# Minibinder mutations against a DUF6292 domain-containing protein

Target, from Nocardiopsaceae: MTDYGPPPIPVPYSPEWVRLPEPYVQAIAHKLTSRGVEVVDHWNDPMDPRDATVIVRGHAGGRLRFVWDEESGWRQGPMDANGWVPLHLTRYLRAGLLPAPTLVADLVEQVLDGSHEGVVERPRYRSFRDYGDALDGRLAAYAQGREPAG

Starting binder, 94 residues: SRLEELKEYFRIFRKVFESLIKESGAADPEILEDAFREFDELRERVSPDDDPSDIVDDLVEIVKKYAEKLPGVDADDFAREARNRFKDIIRKKR

Predicted structure:
């Protein structure tokens, strides 16, 4: 295995750029599964902002939706009949814009156990118009199947 | 058709906005009527050459504008959620 230099940053709105968060979300889903958390589904959405969803099954059998977006990081809440989280039940993890998969898995487990609820106030770490900043480089490291070198 | 697809966005946003209003408990029939009138005015100007993402941005801005008039509602959260629910509906149609 050879070390590679930093991965190139895809051009904004190119297919590669749009899908850039997918490997990060896959790493989250993998970590959750390894911890015994049932991941029901996950996907990424390319429209402004780029966002991603991970749906998990709670201890009582209900589903919770965890959503990452490139402005605010992770938010979550219980799903209603339409698969959405009601606004008044939405809580932000406030763990930074791109918390490591281990930290996200810890917080998900705490939410499922009822020991962490998160906050109502939406953090604004960046605008989705901030093209080519440090975020894309961090996401690109996951795209190569590697931990970010730091 | 392309035009029919773009006009479908208006039906979806109307449904999403109604759902969010109901869920918030901040219903105001006059605000709903004004928002829907503005949706209809925009819908009448839609061309098959319009960029779909520009149409979505315009619809989100209408939602935000009228959510700002609702007591106890964070208009940015309303707009964010409206866009997210629109994406869900479109994804499920694929």
């Amino acid at each position: 295995m050879t070390d590679y230099g930093p991965p190139p940053i895809p051009v904004p709105y190119s297919p590669e750029w749009v899908r850039l968060p997918e490997p990060y979300v896959q790493a989250i889903a993998h970590k959750l599964t390894s911890r015994g958390v049932e991941v029901v589904d996950h996907w990424n959405d390319p429209m402004d902002p780029r966002d991603a969803t991970v749906i998990v099954r709670g201890h009582a059998g209900g589903r919770l939706r965890f959503v990452w977006d490139e402005e605010s990081g992770w938010r979550q809440g219980p799903m209603d009949a339409n698969g959405w989280v009601p606004l008044h039940l939405t809580r932000y993890l406030r763990a930074g814009l791109l918390p490591a998969p281990t930290l996200v898995a810890d917080l998900v487990e705490q939410v499922l156990d009822g020991s962490h609820e998160g906050v109502v106030e939406r953090p604004r770490y960046r605008s989705f118009r901030d093209y080519g900043d440090a975020l894309d480089g961090r996401l690109a490291a996951y795209a190569q199947g590697r931990e970010p070198a730091g | 058709s392309r035009l029919e697809e773009l006009k479908e966005y208006f039906r979806i946003f109307r449904k999403v906005f109604e759902s969010l209003i109901k869920e918030s408990g901040a219903a105001d029939p006059e605000i709903l009527e004004d928002a829907f009138r503005e949706f209809d005015e925009l819908r009448e100007r839609v061309s098959p050459d319009d960029d779909p993402s520009d149409i979505v941005d315009d619809l989100v801005e209408i939602v935000k504008k009228y959510a700002e008039k609702l007591p106890g509602v964070d208009a940015d959260d309303f707009a964010r959620e409206a866009r997210n629910r629109f994406k869900d509906i479109i994804r499920k149609k694929r």

The target site combines an acidic stretch (D45 to D51), exposed hydrophobic residues (W43, W84, L87) and several arginines (R65, R75, R122). The binder meets it mainly with helix 4, helped by helix 1. All structures and binding effects here are computed predictions, not measurements.

Each mutant is made from, and compared with, the parent, meaning the best design so far. Mutated positions always belong to the binder.

## E to I at position 23, K to Y at position 87

E23, in helix 1, rests on target P86 and hydrogen-bonds to the target's L87 backbone. K87, in helix 4, forms a salt bridge with target D51 and hydrogen-bonds to the target backbone at M47 and P49.

Here the pair sharply lowers predicted binding, and the parent stays. No reliable pose emerges. Both mutations remove a charged, hydrogen-bonding group, so either could be responsible.

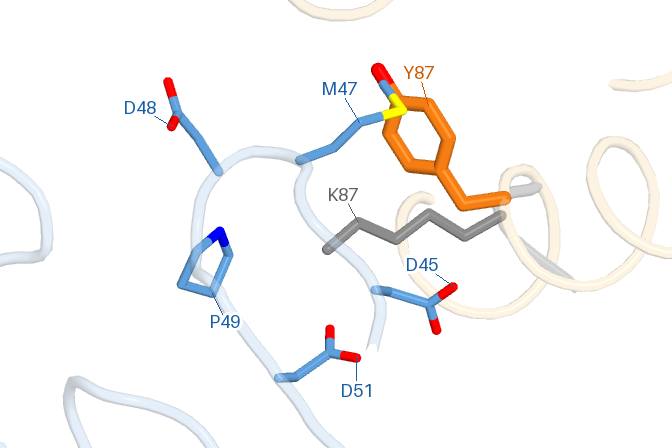
K to Y at position 87, overlaid on the parent's pose near target D45, M47 and D51, with the old side chain gray, the new one orange and target residues blue. Here and below, any dashes link polar atoms that lie close in one sampled model; the text follows the consensus of the predictions, so the two can differ.

## L to I at position 20, R to V at position 80

L20, in helix 1, touches target L87. R80, in helix 4, hydrogen-bonds to target Y92 but lies against target R75 and R122.

These mutations are expected to improve binding, and the mutant becomes the parent. I20 keeps the L87 contact, V80 sits against R122, and binder D57 gains a salt bridge with target R129. Relief of repulsion between arginines is a plausible reason, although neither mutation is tested alone.

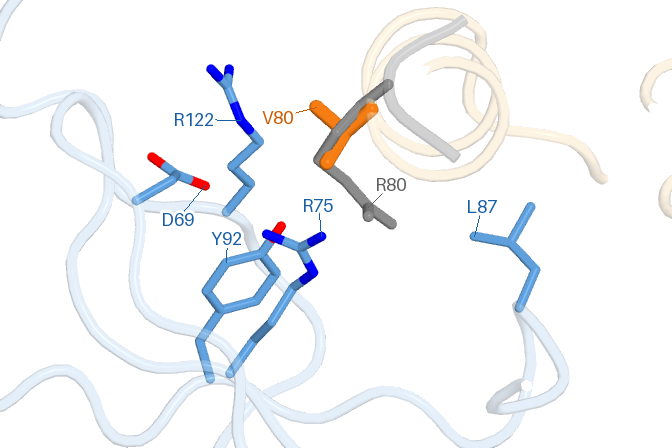
R to V at position 80, with target R75, Y92 and R122.

## F to L at position 78, K to D at position 87

F78, in helix 4, leans on target L87, while binder K87 pairs with target D51.

What the pair produces is far weaker predicted binding, so it is dropped. The complex cannot be placed with confidence. Aspartate would bring negative charge to an already acidic loop, and the smaller leucine may also cover target L87 less well.

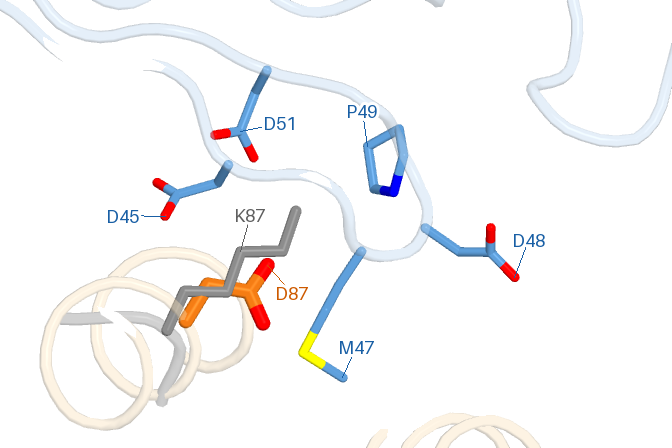
K to D at position 87, overlaid on the parent's pose beside target D45, D48 and D51.

## E to W at position 23, F to M at position 78

Both old residues meet target L87, E23 through its backbone and F78 through nonpolar contact. E23 also lies near the like-charged target D80.

As for this mutant, it ends up binding much worse in the prediction and is set aside. Its pose is uncertain. Disturbing two contacts around target L87 may outweigh any relief of charge repulsion.

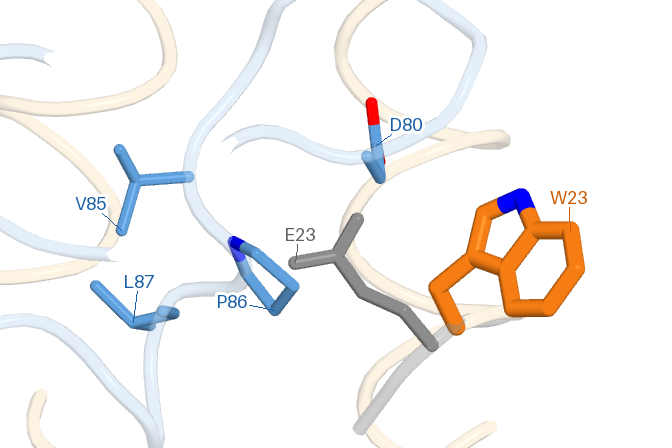
E to W at position 23, overlaid on the parent's pose by target D80, P86 and L87.

## R to W at position 83, K to H at position 87

R83, in helix 4, hydrogen-bonds to the target's D48 backbone and touches target F128. K87 binds the same acidic loop.

The computed outcome is a large loss of binding, and the parent is kept. There is no dependable pose to inspect. Histidine is shorter than lysine and mostly neutral, so the mutant probably strips two positive charges from beside the loop.

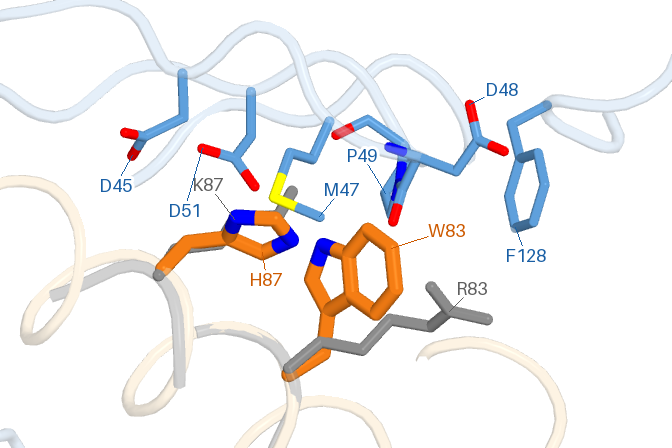
K to H at position 87 and R to W at position 83, overlaid on the parent's pose with target D48, D51 and F128.

## D to L at position 77, N to H at position 84, R to Y at position 91

All three lie in helix 4. D77 only grazes the target near L87, N84 hydrogen-bonds to target R65, and R91 lies on target W43.

Predicted affinity following these mutations turns out higher, and all three are carried forward. L77 nestles against target L87 and Y92, H84 keeps the R65 bond while reaching target V67, and Y91 rests on target P46. Binder E81 also gains a salt bridge with target R75. Added nonpolar contact probably helps, but the credit cannot be divided.

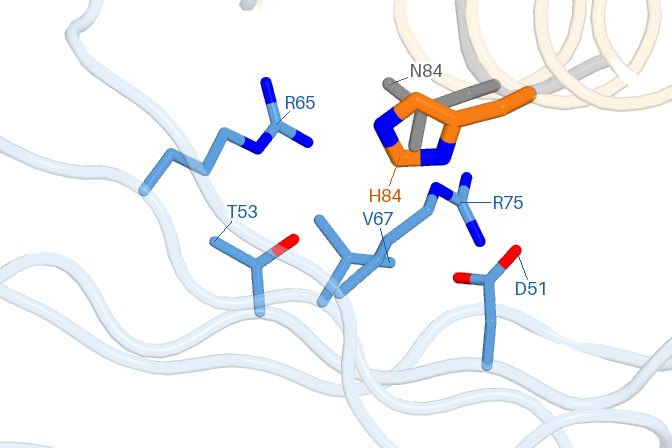
N to H at position 84, with target R65, V67 and R75.

## D to T at position 76, E to A at position 81, Y to F at position 91

In helix 4, D76 forms salt bridges with target R122 and R124, E81 pairs with target R75 and touches target L87, and Y91 meets target P46.

Here the mutations lower modelled binding greatly and are discarded. The pose is unreliable. Losing two acids that face arginines seems a likelier cause than losing the tyrosine hydroxyl.

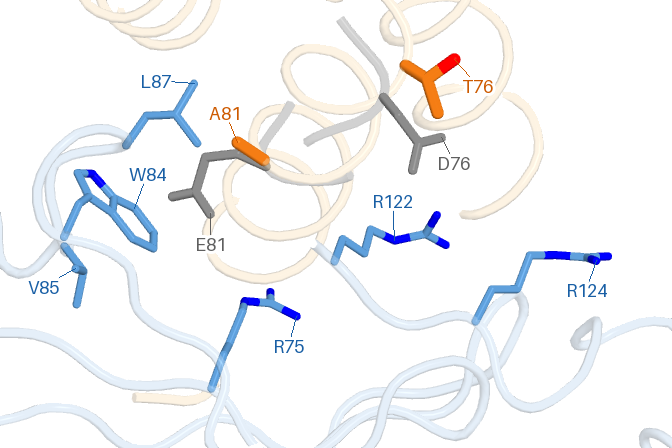
E to A at position 81 and D to T at position 76, with target R75, R122 and R124.

## S to T at position 53, D to E at position 88

S53, in helix 3, just brushes target D48. D88, in helix 4, forms a salt bridge with target R65 and a hydrogen bond with target W84, close to target D45.

The pair is expected to leave binding about as is, and the parent stands. T53 remains peripheral. E88 keeps the salt bridge and lies against target W43 and W84, though the W84 hydrogen bond goes. Retaining the charge may matter more than side-chain length.

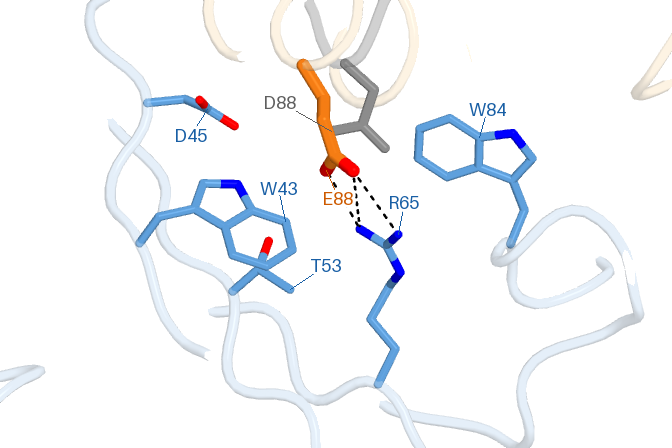
D to E at position 88, with target W43, R65 and W84.

## H to F at position 84, R to V at position 85

H84 contacts target R65 and V67. Its helix 4 neighbor R85 lies along target W84 and hydrogen-bonds to the target's V85 backbone.

What these mutations produce is much weaker computed binding, and neither is kept. No convincing pose is found. Neither new side chain can hydrogen-bond, and valine probably covers less of the tryptophan than arginine does.

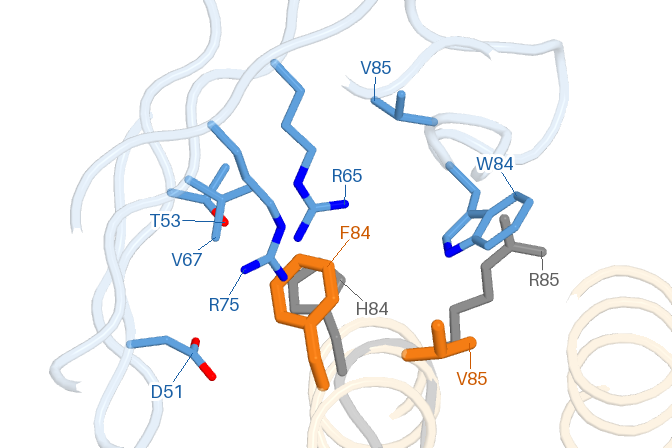
H to F at position 84 and R to V at position 85, with target R65, V67, W84 and V85.

## L to F at position 77, V to Y at position 80

L77 sits against target L87 and Y92, and V80 against target R122.

With these mutations the binder ends up binding worse in the prediction, so the parent remains. F77 trades Y92 for R122, and Y80 hydrogen-bonds to target D69, R75 and Y92. However, binder I20 loses target L87, and binder D57 loses its salt bridge with target R129. The larger rings may shift the binder, buying local contacts at the cost of distant ones.

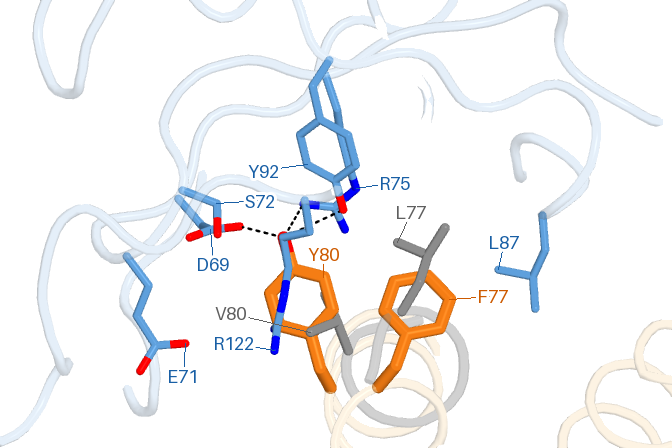
V to Y at position 80 and L to F at position 77, with target D69, R75, Y92 and R122.

## E to Q at position 81, K to I at position 87

E81 pairs with target R75. K87 pairs with target D51 and, in this parent, hydrogen-bonds to the target backbone at P46 and P49.

The predicted outcome is a steep loss of binding, and the mutant is dropped. Its placement is uncertain. Glutamine keeps glutamate's shape but not its charge, and isoleucine is nonpolar, so two salt bridges presumably vanish together.

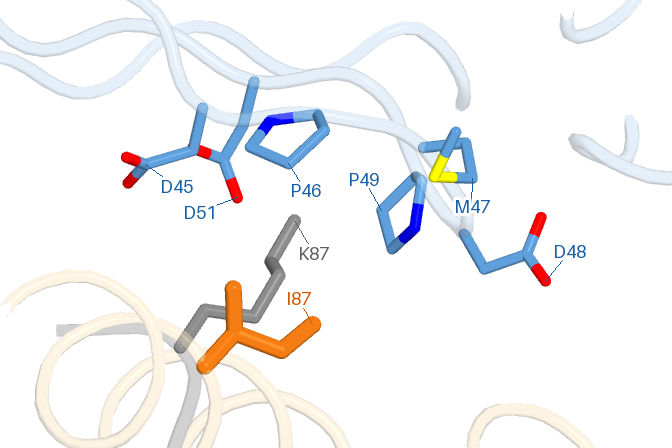
K to I at position 87, overlaid on the parent's pose near target P46, P49 and D51.

## E to Y at position 23, E to M at position 81

E23 touches target P86 and the L87 backbone, while E81 touches target L87 and R75.

Computed affinity following this pair turns out far lower, leaving the parent in place. No trustworthy pose results. Methionine cannot replace the salt bridge to R75, and tyrosine may fit poorly beside P86.

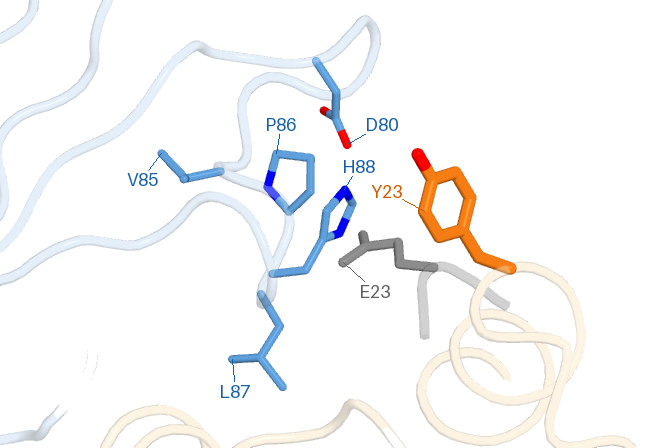
E to Y at position 23, overlaid on the parent's pose by target P86, L87 and H88.

## D to E at position 88, K to R at position 93

D88 binds target R65 and W84. K93, in the binder's tail, touches target W43.

Here the mutations keep predicted binding roughly steady and are not adopted. E88 again holds R65 and meets both tryptophans, while R93 makes no lasting contact. The tail's contact at position 93 therefore appears dispensable.

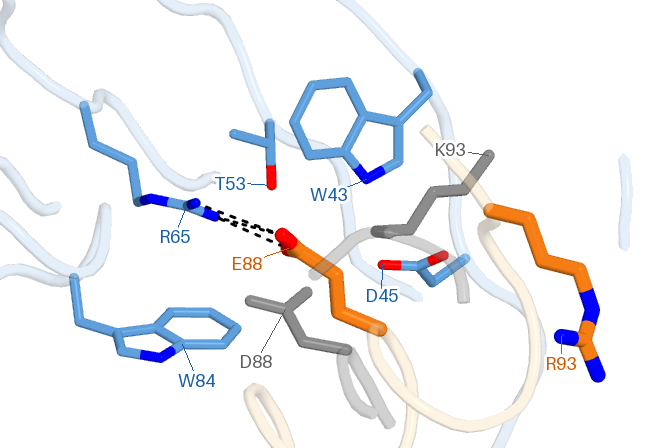
D to E at position 88 and K to R at position 93, with target W43, R65 and W84.

## E to Q at position 23, D to Y at position 88

E23 hydrogen-bonds to the target's L87 backbone, and D88 pairs with target R65.

The mutations are expected to weaken binding severely, so the parent is retained. Q23 hardly reaches L87. Y88 lies on target W43 and W84, but the salt bridge to R65 is gone, as is binder H84's hydrogen bond to it. Since glutamate is tolerated at position 88, the lost charge is a likely contributor, alongside the change at 23.

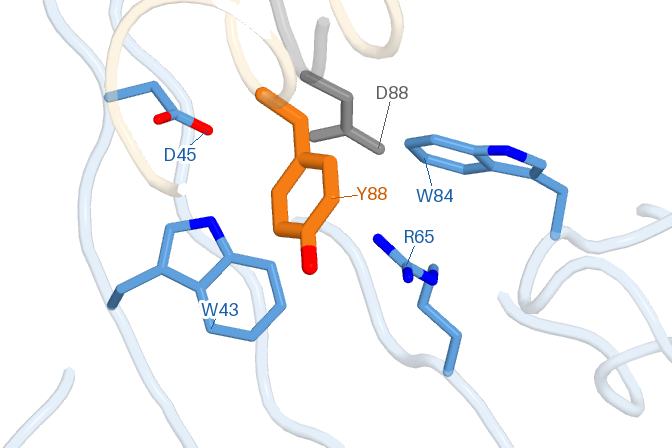
D to Y at position 88, with target W43, R65 and W84.

## S to Q at position 19, S to E at position 24

Both serines are in helix 1. S19 skims target W84, and S24 has no stable target contact.

What the pair produces is tighter predicted binding, and it becomes the parent. Q19 hydrogen-bonds to target W84. E24 hydrogen-bonds to the target backbone at L87 and H88 and to the H88 side chain, while binder E23 gives up its backbone bond. The longer side chains probably span gaps that serine cannot.

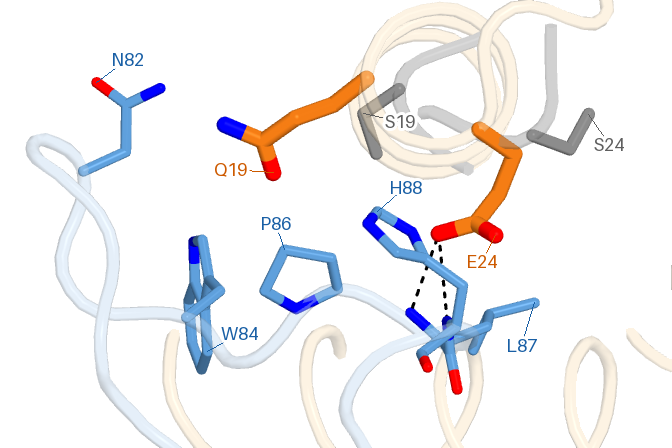
S to E at position 24 and S to Q at position 19, with target W84, L87 and H88.

## The final design

This last parent is the best overall, with a confidently modelled interface and far better predicted binding than the start. It carries Q19, I20, E24, L77, V80, H84 and Y91.

Final sequence: SRLEELKEYFRIFRKVFEQIIKEEGAADPEILEDAFREFDELRERVSPDDDPSDIVDDLVEIVKKYAEKLPGVDADLFAVEARHRFKDIIYKKR

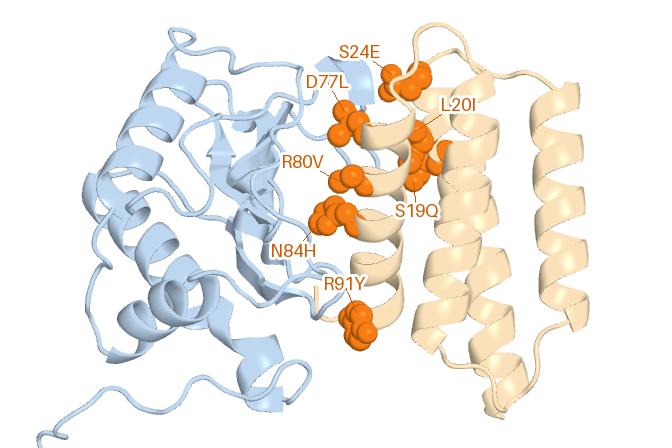
The whole final complex, with the target pale blue, the binder pale orange and side chains that differ from the start as orange spheres.

## What the target wants

The predictions favor a helix 4 with matched charges: K87 and R83 at the target's acidic loop, E81 at target R75, and either acid at position 88 facing target R65. Binder H84 adds hydrogen bonds, R85 covers target W84, and Y91 meets target P46.

They also favor hydrophobic I20, L77 and F78 around target L87, a small neutral residue at binder position 80, and long polar side chains at 19 and 24.

Avoid neutralizing the salt bridges or placing large rings at 77 and 80 together. Every mutant that replaces binder E23, F78, E81 or K87 is predicted to bind far worse, although each carries another mutation too, so the individual costs remain uncertain.